# Designing a nanobody against the OCT domain of Obg

The target is the OCT domain of the GTPase Obg from *Renibacterium salmoninarum*.

Target sequence: PRAVNRKEFTIRPEERNLEPLFRVLGAKPVRWVKQTDFTNEEAIGYLAERLNKLGVEDGLFKKGAKPGDTVVIGEDGENAVVFDWEP

Starting nanobody, numbered sequentially along the chain: EVQLVESGGGLVKPGGSLRLSCAASGFTGRGYLMFWFRQAPGKEREFVSAIIGFDKTTYADSVKGRFTISRDNAKNSLYLQMNSLRAEDTAVYYCVTARFRSGDFYSYWGQGTLVTVSS

In silico complex, binder last:
């Protein structure tokens, strides 16, 4: 039996160099960014669509994120992706 | 209004160096997810280099080892150091940023700066 609900991702508010950021963690979003060819515009658009359908933007709103806030997908390291959010 | 302004292009001999700059303004946030693209006359635009994490960089095979992308967060500026330039590097170079919005990544492009590599 499983405990309480399992989330497909979590959003952790953080601070980096005295600046706020929102870190998205979860097997799916992390795998998707690792698989994305950022030299390919179609692939980037597909990543955005998948993140939206998973509910990442709704999660950002619920955590109090504002336009222009920094979003990080994954833990710091070689494959983390960082972008600006502009809902 | 988002603005990206490239500078530093010019005429240089093969084997020479140039440093391109991109000044970013008019948006909230830091302008993460930054790219350099280029377009030679009569050719399609092609990827040159990107910063896709806080420190993760990537490069097209044709420029690896010769070009270095960097960012200065204090100045909201993106740079491309181009060394060992070749005639085939001749192109208009564009600074690009992509921002996440409503289930898409929306791209903002600068006007470009011309680099000519010629004897």
């Amino acid at each position: 039996p499983r405990a309480v609900n399992r989330k497909e991702f979590t959003i952790r508010p953080e601070e980096r160099n005295l600046e706020p950021l929102f870190r998205v963690l979860g097997a799916k979003p992390v795998r998707w960014v690792k698989q994305t060819d950022f030299t390919n515009e179609e692939a980037i658009g597909y990543l955005a669509e998948r993140l939206n359908k998973l509910g990442v933007e709704d999660g950002l709103f619920k955590k109090g994120a504002k336009p222009g806030d920094t979003v990080v997908i994954g833990e710091d390291g070689e494959n983390a992706v960082v972008f600006d959010w502009e809902p | 209004e988002v603005q990206l302004v490239e500078s530093g292009g010019g005429l240089v001999k093969p084997g020479g160096s140039l440093r391109l700059s991109c000044a970013a303004s008019g948006f909230t946030g830091r302008g993460y997810l930054m790219f350099w693209f280029r377009q030679a006359p009569g050719k399609e635009r092609e990827f040159v280099s990107a910063i896709i994490g806080f420190d993760k960089t990537t490069y097209a095979d044709s420029v690896k080892g010769r070009f270095t992308i960097s960012r200065d967060n204090a100045k909201n500026s993106l740079y491309l150091q181009m060394n060992s330039l070749r005639a085939e590097d001749t192109a208009v170079y564009y600074c690009v940023t992509a921002r996440f919005r409503s289930g898409d990544f929306y791209s903002y492009w600068g006007q470009g700066t011309l680099v000519t590599v010629s004897s």

Every structure and binding effect described here is computed rather than measured.

## 1. Y32M and F54E

Y32M with F54E is strongly disfavored by the calculation. In the starting binder, Tyr32 lies against target Thr70 and Val82, and Phe54 against target Arg16, Val72 and Val82. The candidate cannot be placed reliably, so we can only infer that a charge suits these valines poorly.

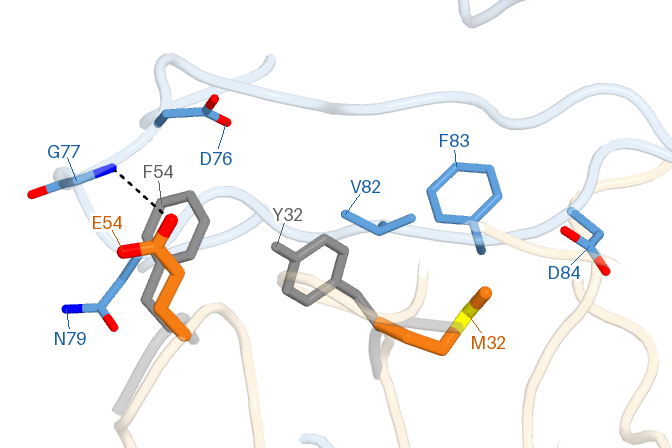
F54E and Y32M near target Val82 and Asp84, with the old binder overlaid on the new pose, old side chains gray, new ones orange and target residues blue. In every panel, a dashed line is a polar contact in that particular model; the text follows the consensus of the predictions, so the two can differ.

## 2. I52L, K56N and D104N

The candidate carrying I52L, K56N and D104N is predicted to bind better and becomes the running best. In CDR2, Leu52 preserves the contacts with target Phe38 and Val82. Where Lys56 hydrogen-bonds to target Asn79, the shorter Asn56 bonds to the target backbone at Glu78 and Ala80, a plausible but unisolated source of the gain. Binder position 104 stays peripheral.

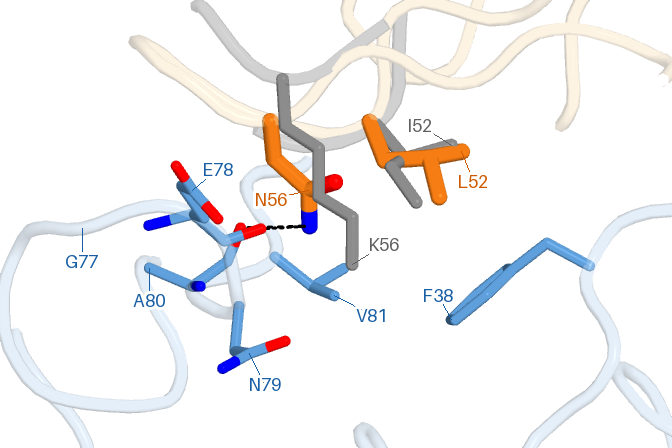
I52L and K56N with target Phe38, Glu78, Asn79 and Ala80.

## 3. L33I and S107T

With L33I and S107T, predicted binding is worse. Binder Ile33 still meets target Phe83, and Thr107 keeps the hydrogen bond to target Glu41, so the contacts do not explain the loss.

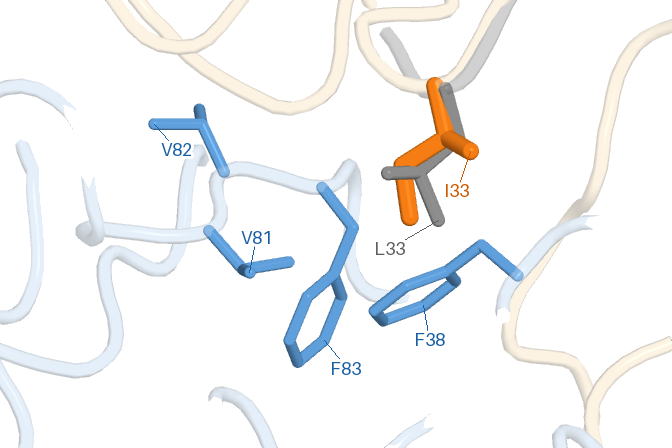
L33I with target Phe38 and Phe83.

## 4. R30N and N56Q

The calculation disfavors R30N with N56Q. In CDR1, Asn30 trades a salt bridge with target Glu19 for a hydrogen bond to target Thr70. The longer Gln56 loses the bonds to the target backbone. Either loss may contribute.

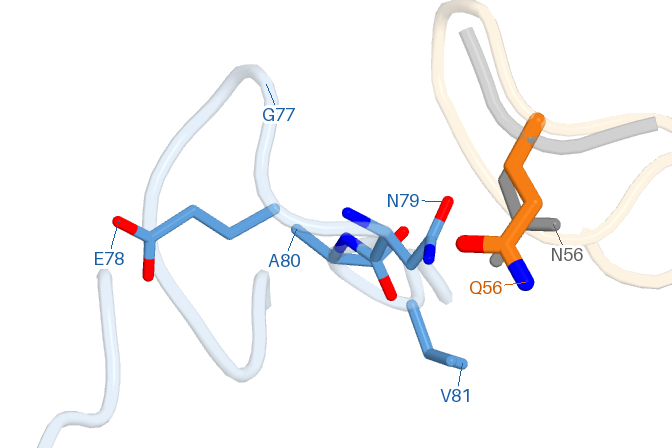
N56Q with target Glu78, Asn79 and Ala80.

## 5. R30H, L33I and F100Y

Together, R30H, L33I and F100Y leave predicted binding about the same and are not kept. The hydroxyl of binder Tyr100 adds hydrogen bonds to target Asn52 and Glu57, and Ile33 reaches target Phe38. However, His30 reduces the salt bridge with target Glu19 to a hydrogen bond, so gains and losses may cancel.

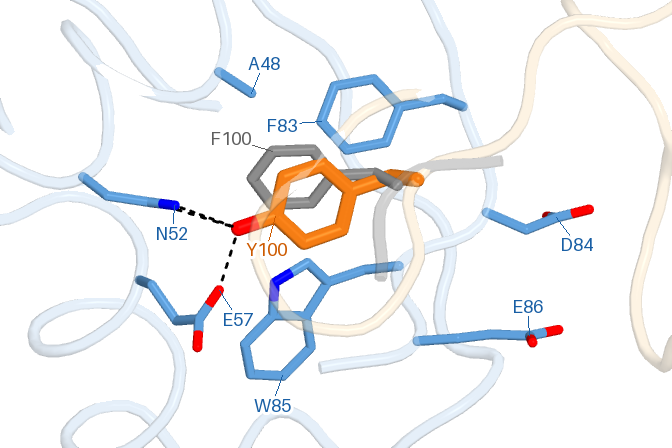
F100Y with target Asn52, Glu57, Phe83 and Trp85.

## 6. R99Y and N104V

The R99Y and N104V candidate is predicted to bind far worse. In CDR3, neutral Tyr99 rests against target Asp84 and Glu86 but cannot reproduce arginine's salt bridges. Val104 only grazes target Ala48, perhaps leaving a hydrophobic group exposed. The two effects cannot be separated.

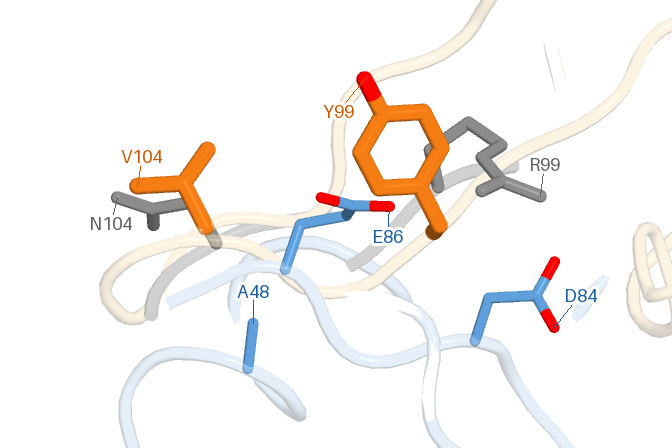
R99Y and N104V with target Ala48, Asp84 and Glu86.

## 7. F100Y and S102G

F100Y with S102G is favored by the calculation, and both enter the running best. Binder Tyr100 retains phenylalanine's contact with target Phe83, adds target Trp85, and again hydrogen-bonds to target Asn52 and Glu57. Gly102 keeps the backbone bond to target Glu86. Its flexibility may help the loop seat the tyrosine, although neither replacement is tested alone.

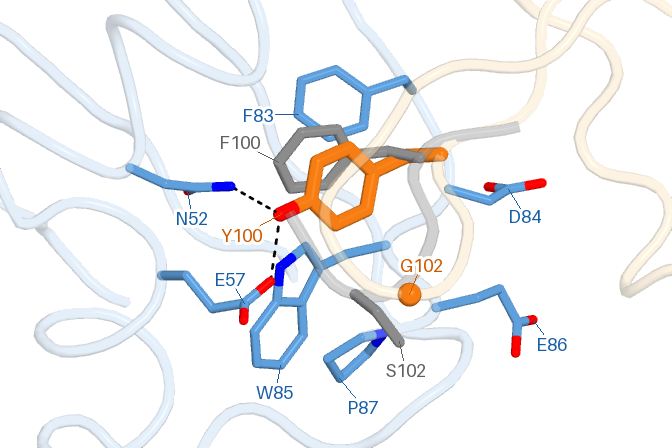
F100Y and S102G with target Asn52, Glu57, Trp85 and Glu86.

## 8. F27H, Y32M and G53M

Predicted binding is far worse with F27H, Y32M and G53M. Beforehand, binder Tyr32 contacts target Val82, while Phe27 and Gly53 only skim the target. Afterward, no trustworthy arrangement emerges. Both candidates with Met32 share this fate, which casts suspicion on it, but Met53 could also crowd the interface.

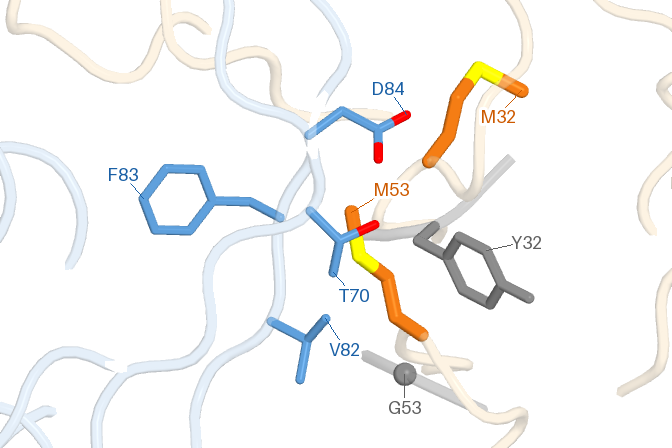
G53M and Y32M near target Thr70 and Val82, with the old binder overlaid on the new pose.

## 9. L33I and S107T

On the present running best, L33I and S107T make little computed difference and are dropped. Binder Ile33 adds target Val81 to its neighbors, Thr107 stays against target Glu41, and Tyr100 loses its backbone bond to target Glu86. The same pair is disfavored in candidate 3, so its effect seems to depend on context.

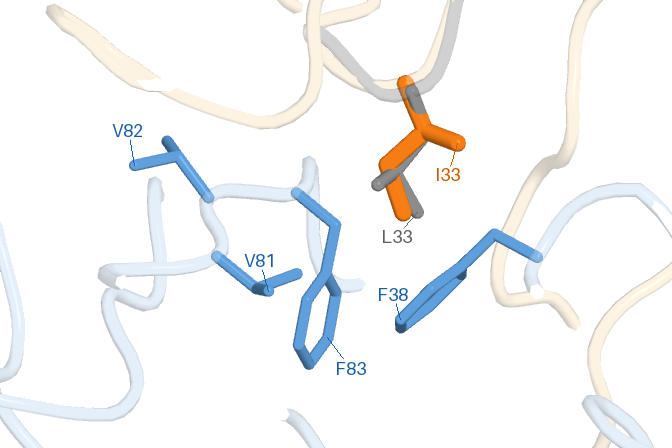
L33I with target Phe38, Val81 and Phe83.

## 10. F54Y, R101H and F105W

The calculation is indifferent to F54Y, R101H and F105W, so the running best stands. Binder Trp105 extends to target Leu47 and Leu51, and His101 settles against target Glu86, while Tyr54 loses target Leu21. Larger aromatic side chains appear tolerated without a net benefit.

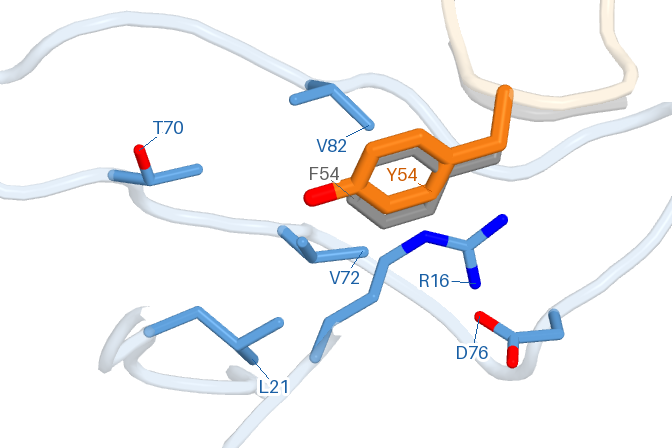
F54Y with target Arg16, Leu21, Val72 and Val82.

## 11. R30H and S107T

R30H with S107T is predicted to bind about equally well and is set aside. Binder His30 hydrogen-bonds to target Glu19 in place of the salt bridge, and Thr107 gains a bond to target Glu41. An uncharged link to that first glutamate may suffice.

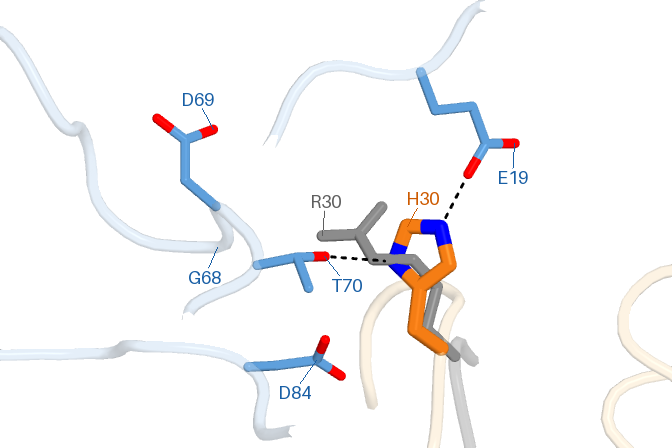
R30H with target Glu19 and Thr70.

## 12. T58K and A98T

The calculation slightly favors T58K with A98T, and both are carried forward. Neither position engages the target much beforehand. Now the long Lys58 reaches the backbone of target Glu78, while Thr98 hydrogen-bonds to the backbone of target Phe38 and nestles against that residue and target Ile44. Threonine's hydroxyl and methyl groups plausibly suit this mixed site.

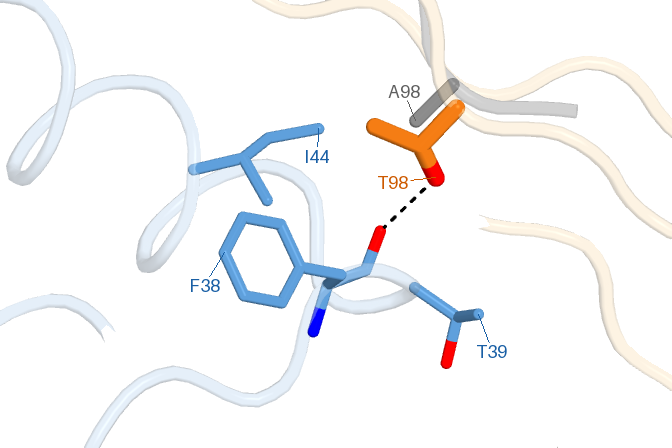
A98T with target Phe38, Thr39 and Ile44.

## 13. Y32R, T98I and R99P

Combining Y32R, T98I and R99P worsens predicted binding. Binder Arg32 gains a salt bridge with target Glu19, but Ile98 lacks the hydroxyl that bonds to target Phe38, and Pro99 gives up the salt bridge with target Asp84. Proline may also distort CDR3.

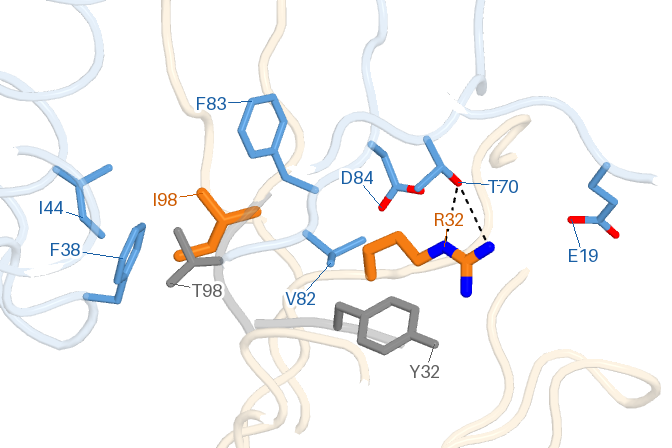
Y32R and T98I with target Glu19, Phe38, Ile44 and Val82.

## 14. G29Q, Y32W and R99K

G29Q, Y32W and R99K are roughly neutral in the calculation and are not retained. Binder Gln29 gains a hydrogen bond to target Glu86, and Trp32 spreads from target Val82 to Asp84. Lys99 has no lasting partner, so the salt bridge it replaces seems either dispensable or compensated.

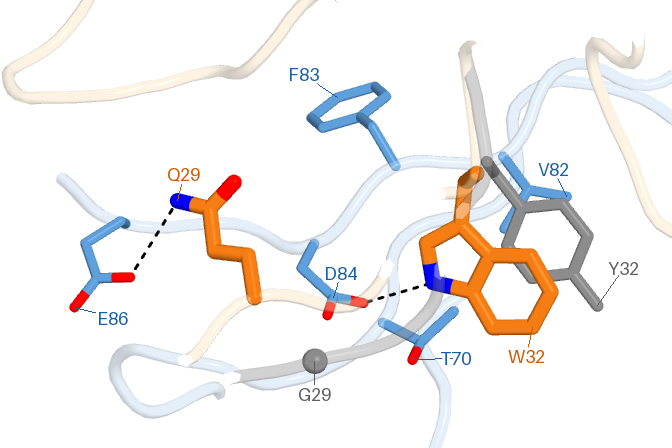
Y32W and G29Q with target Val82, Asp84 and Glu86.

## 15. R30P, L33R and G102S

The candidate with R30P, L33R and G102S is predicted to bind worse. Binder Pro30 forfeits the bonds to target Glu19 and Asp84. Arg33 leaves target Phe38 and Phe83 for Ile44, and its charge probably suits this hydrophobic patch poorly. Binder Ser102 keeps glycine's backbone bond.

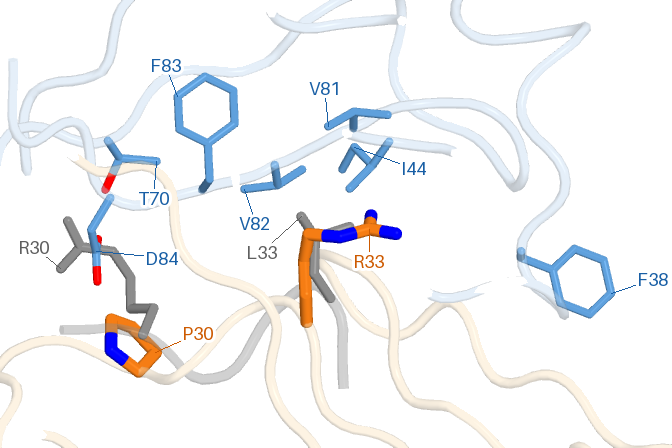
L33R and R30P with target Phe38, Ile44, Phe83 and Asp84.

## 16. F35A, F54A and R99K

F35A, F54A and R99K are jointly disfavored by the calculation. Binder Ala35 cannot reach target Phe38 and Thr39, nor Ala54 the patch around target Val72. Since Lys99 here keeps the salt bridge with target Asp84, the missing rings are the likelier cause.

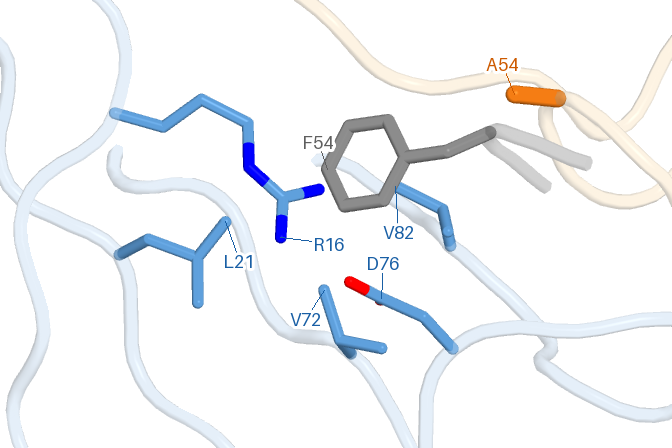
F54A with target Arg16, Leu21, Val72 and Val82.

## 17. N56Y and G103T

Predicted binding hardly moves with N56Y and G103T, and neither is adopted. Binder Tyr56 loses asparagine's bonds to the target backbone but lies against target Asn79 and Val81, which may compensate. Thr103 preserves its backbone bond to target Asn52.

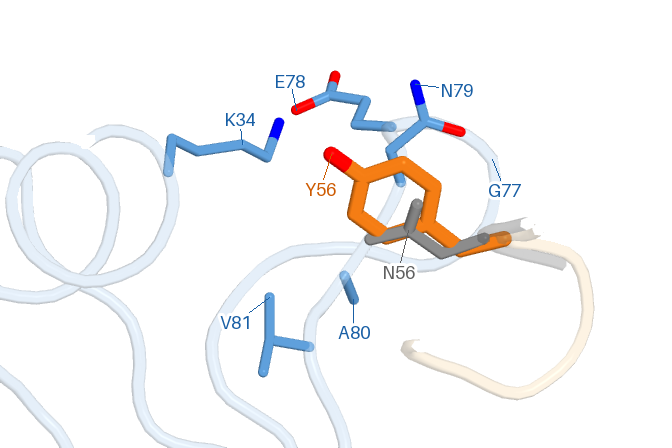
N56Y with target Glu78, Asn79 and Val81.

## What this target wants from a binder

The overall best is candidate 12, which carries I52L, K56N, T58K, A98T, F100Y, S102G and D104N. It is predicted to bind far better than the start, with a confidently modelled interface.

Final sequence: EVQLVESGGGLVKPGGSLRLSCAASGFTGRGYLMFWFRQAPGKEREFVSAILGFDNTKYADSVKGRFTISRDNAKNSLYLQMNSLRAEDTAVYYCVTTRYRGGNFYSYWGQGTLVTVSS

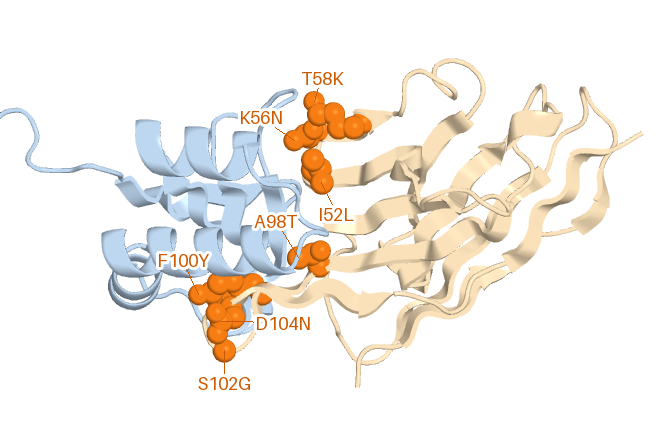
The final complex, with the target pale blue, the binder pale orange and side chains that differ from the start as orange spheres.

The predictions favor a hydrophobic center. Binder Leu33, Phe35 and Phe105 cover the surface around target Phe38 and Phe83, while aromatic residues at binder positions 32 and 54 meet target Val82.

Around this center, they favor polar groups with defined partners. Binder Tyr100, paired with Gly102, bonds to target Asn52 and Glu57, and binder Asn56, Lys58 and Thr98 bond to the target backbone. Arginines at binder positions 30 and 99 complement target Glu19 and Asp84, although His30 and Lys99 appear tolerable.

The calculations argue against methionine at binder position 32, charge at 33 or 54, removing the rings at 35 and 54, asparagine or proline at 30, and tyrosine or proline at 99. Each warning is an inference from replacements made in combination.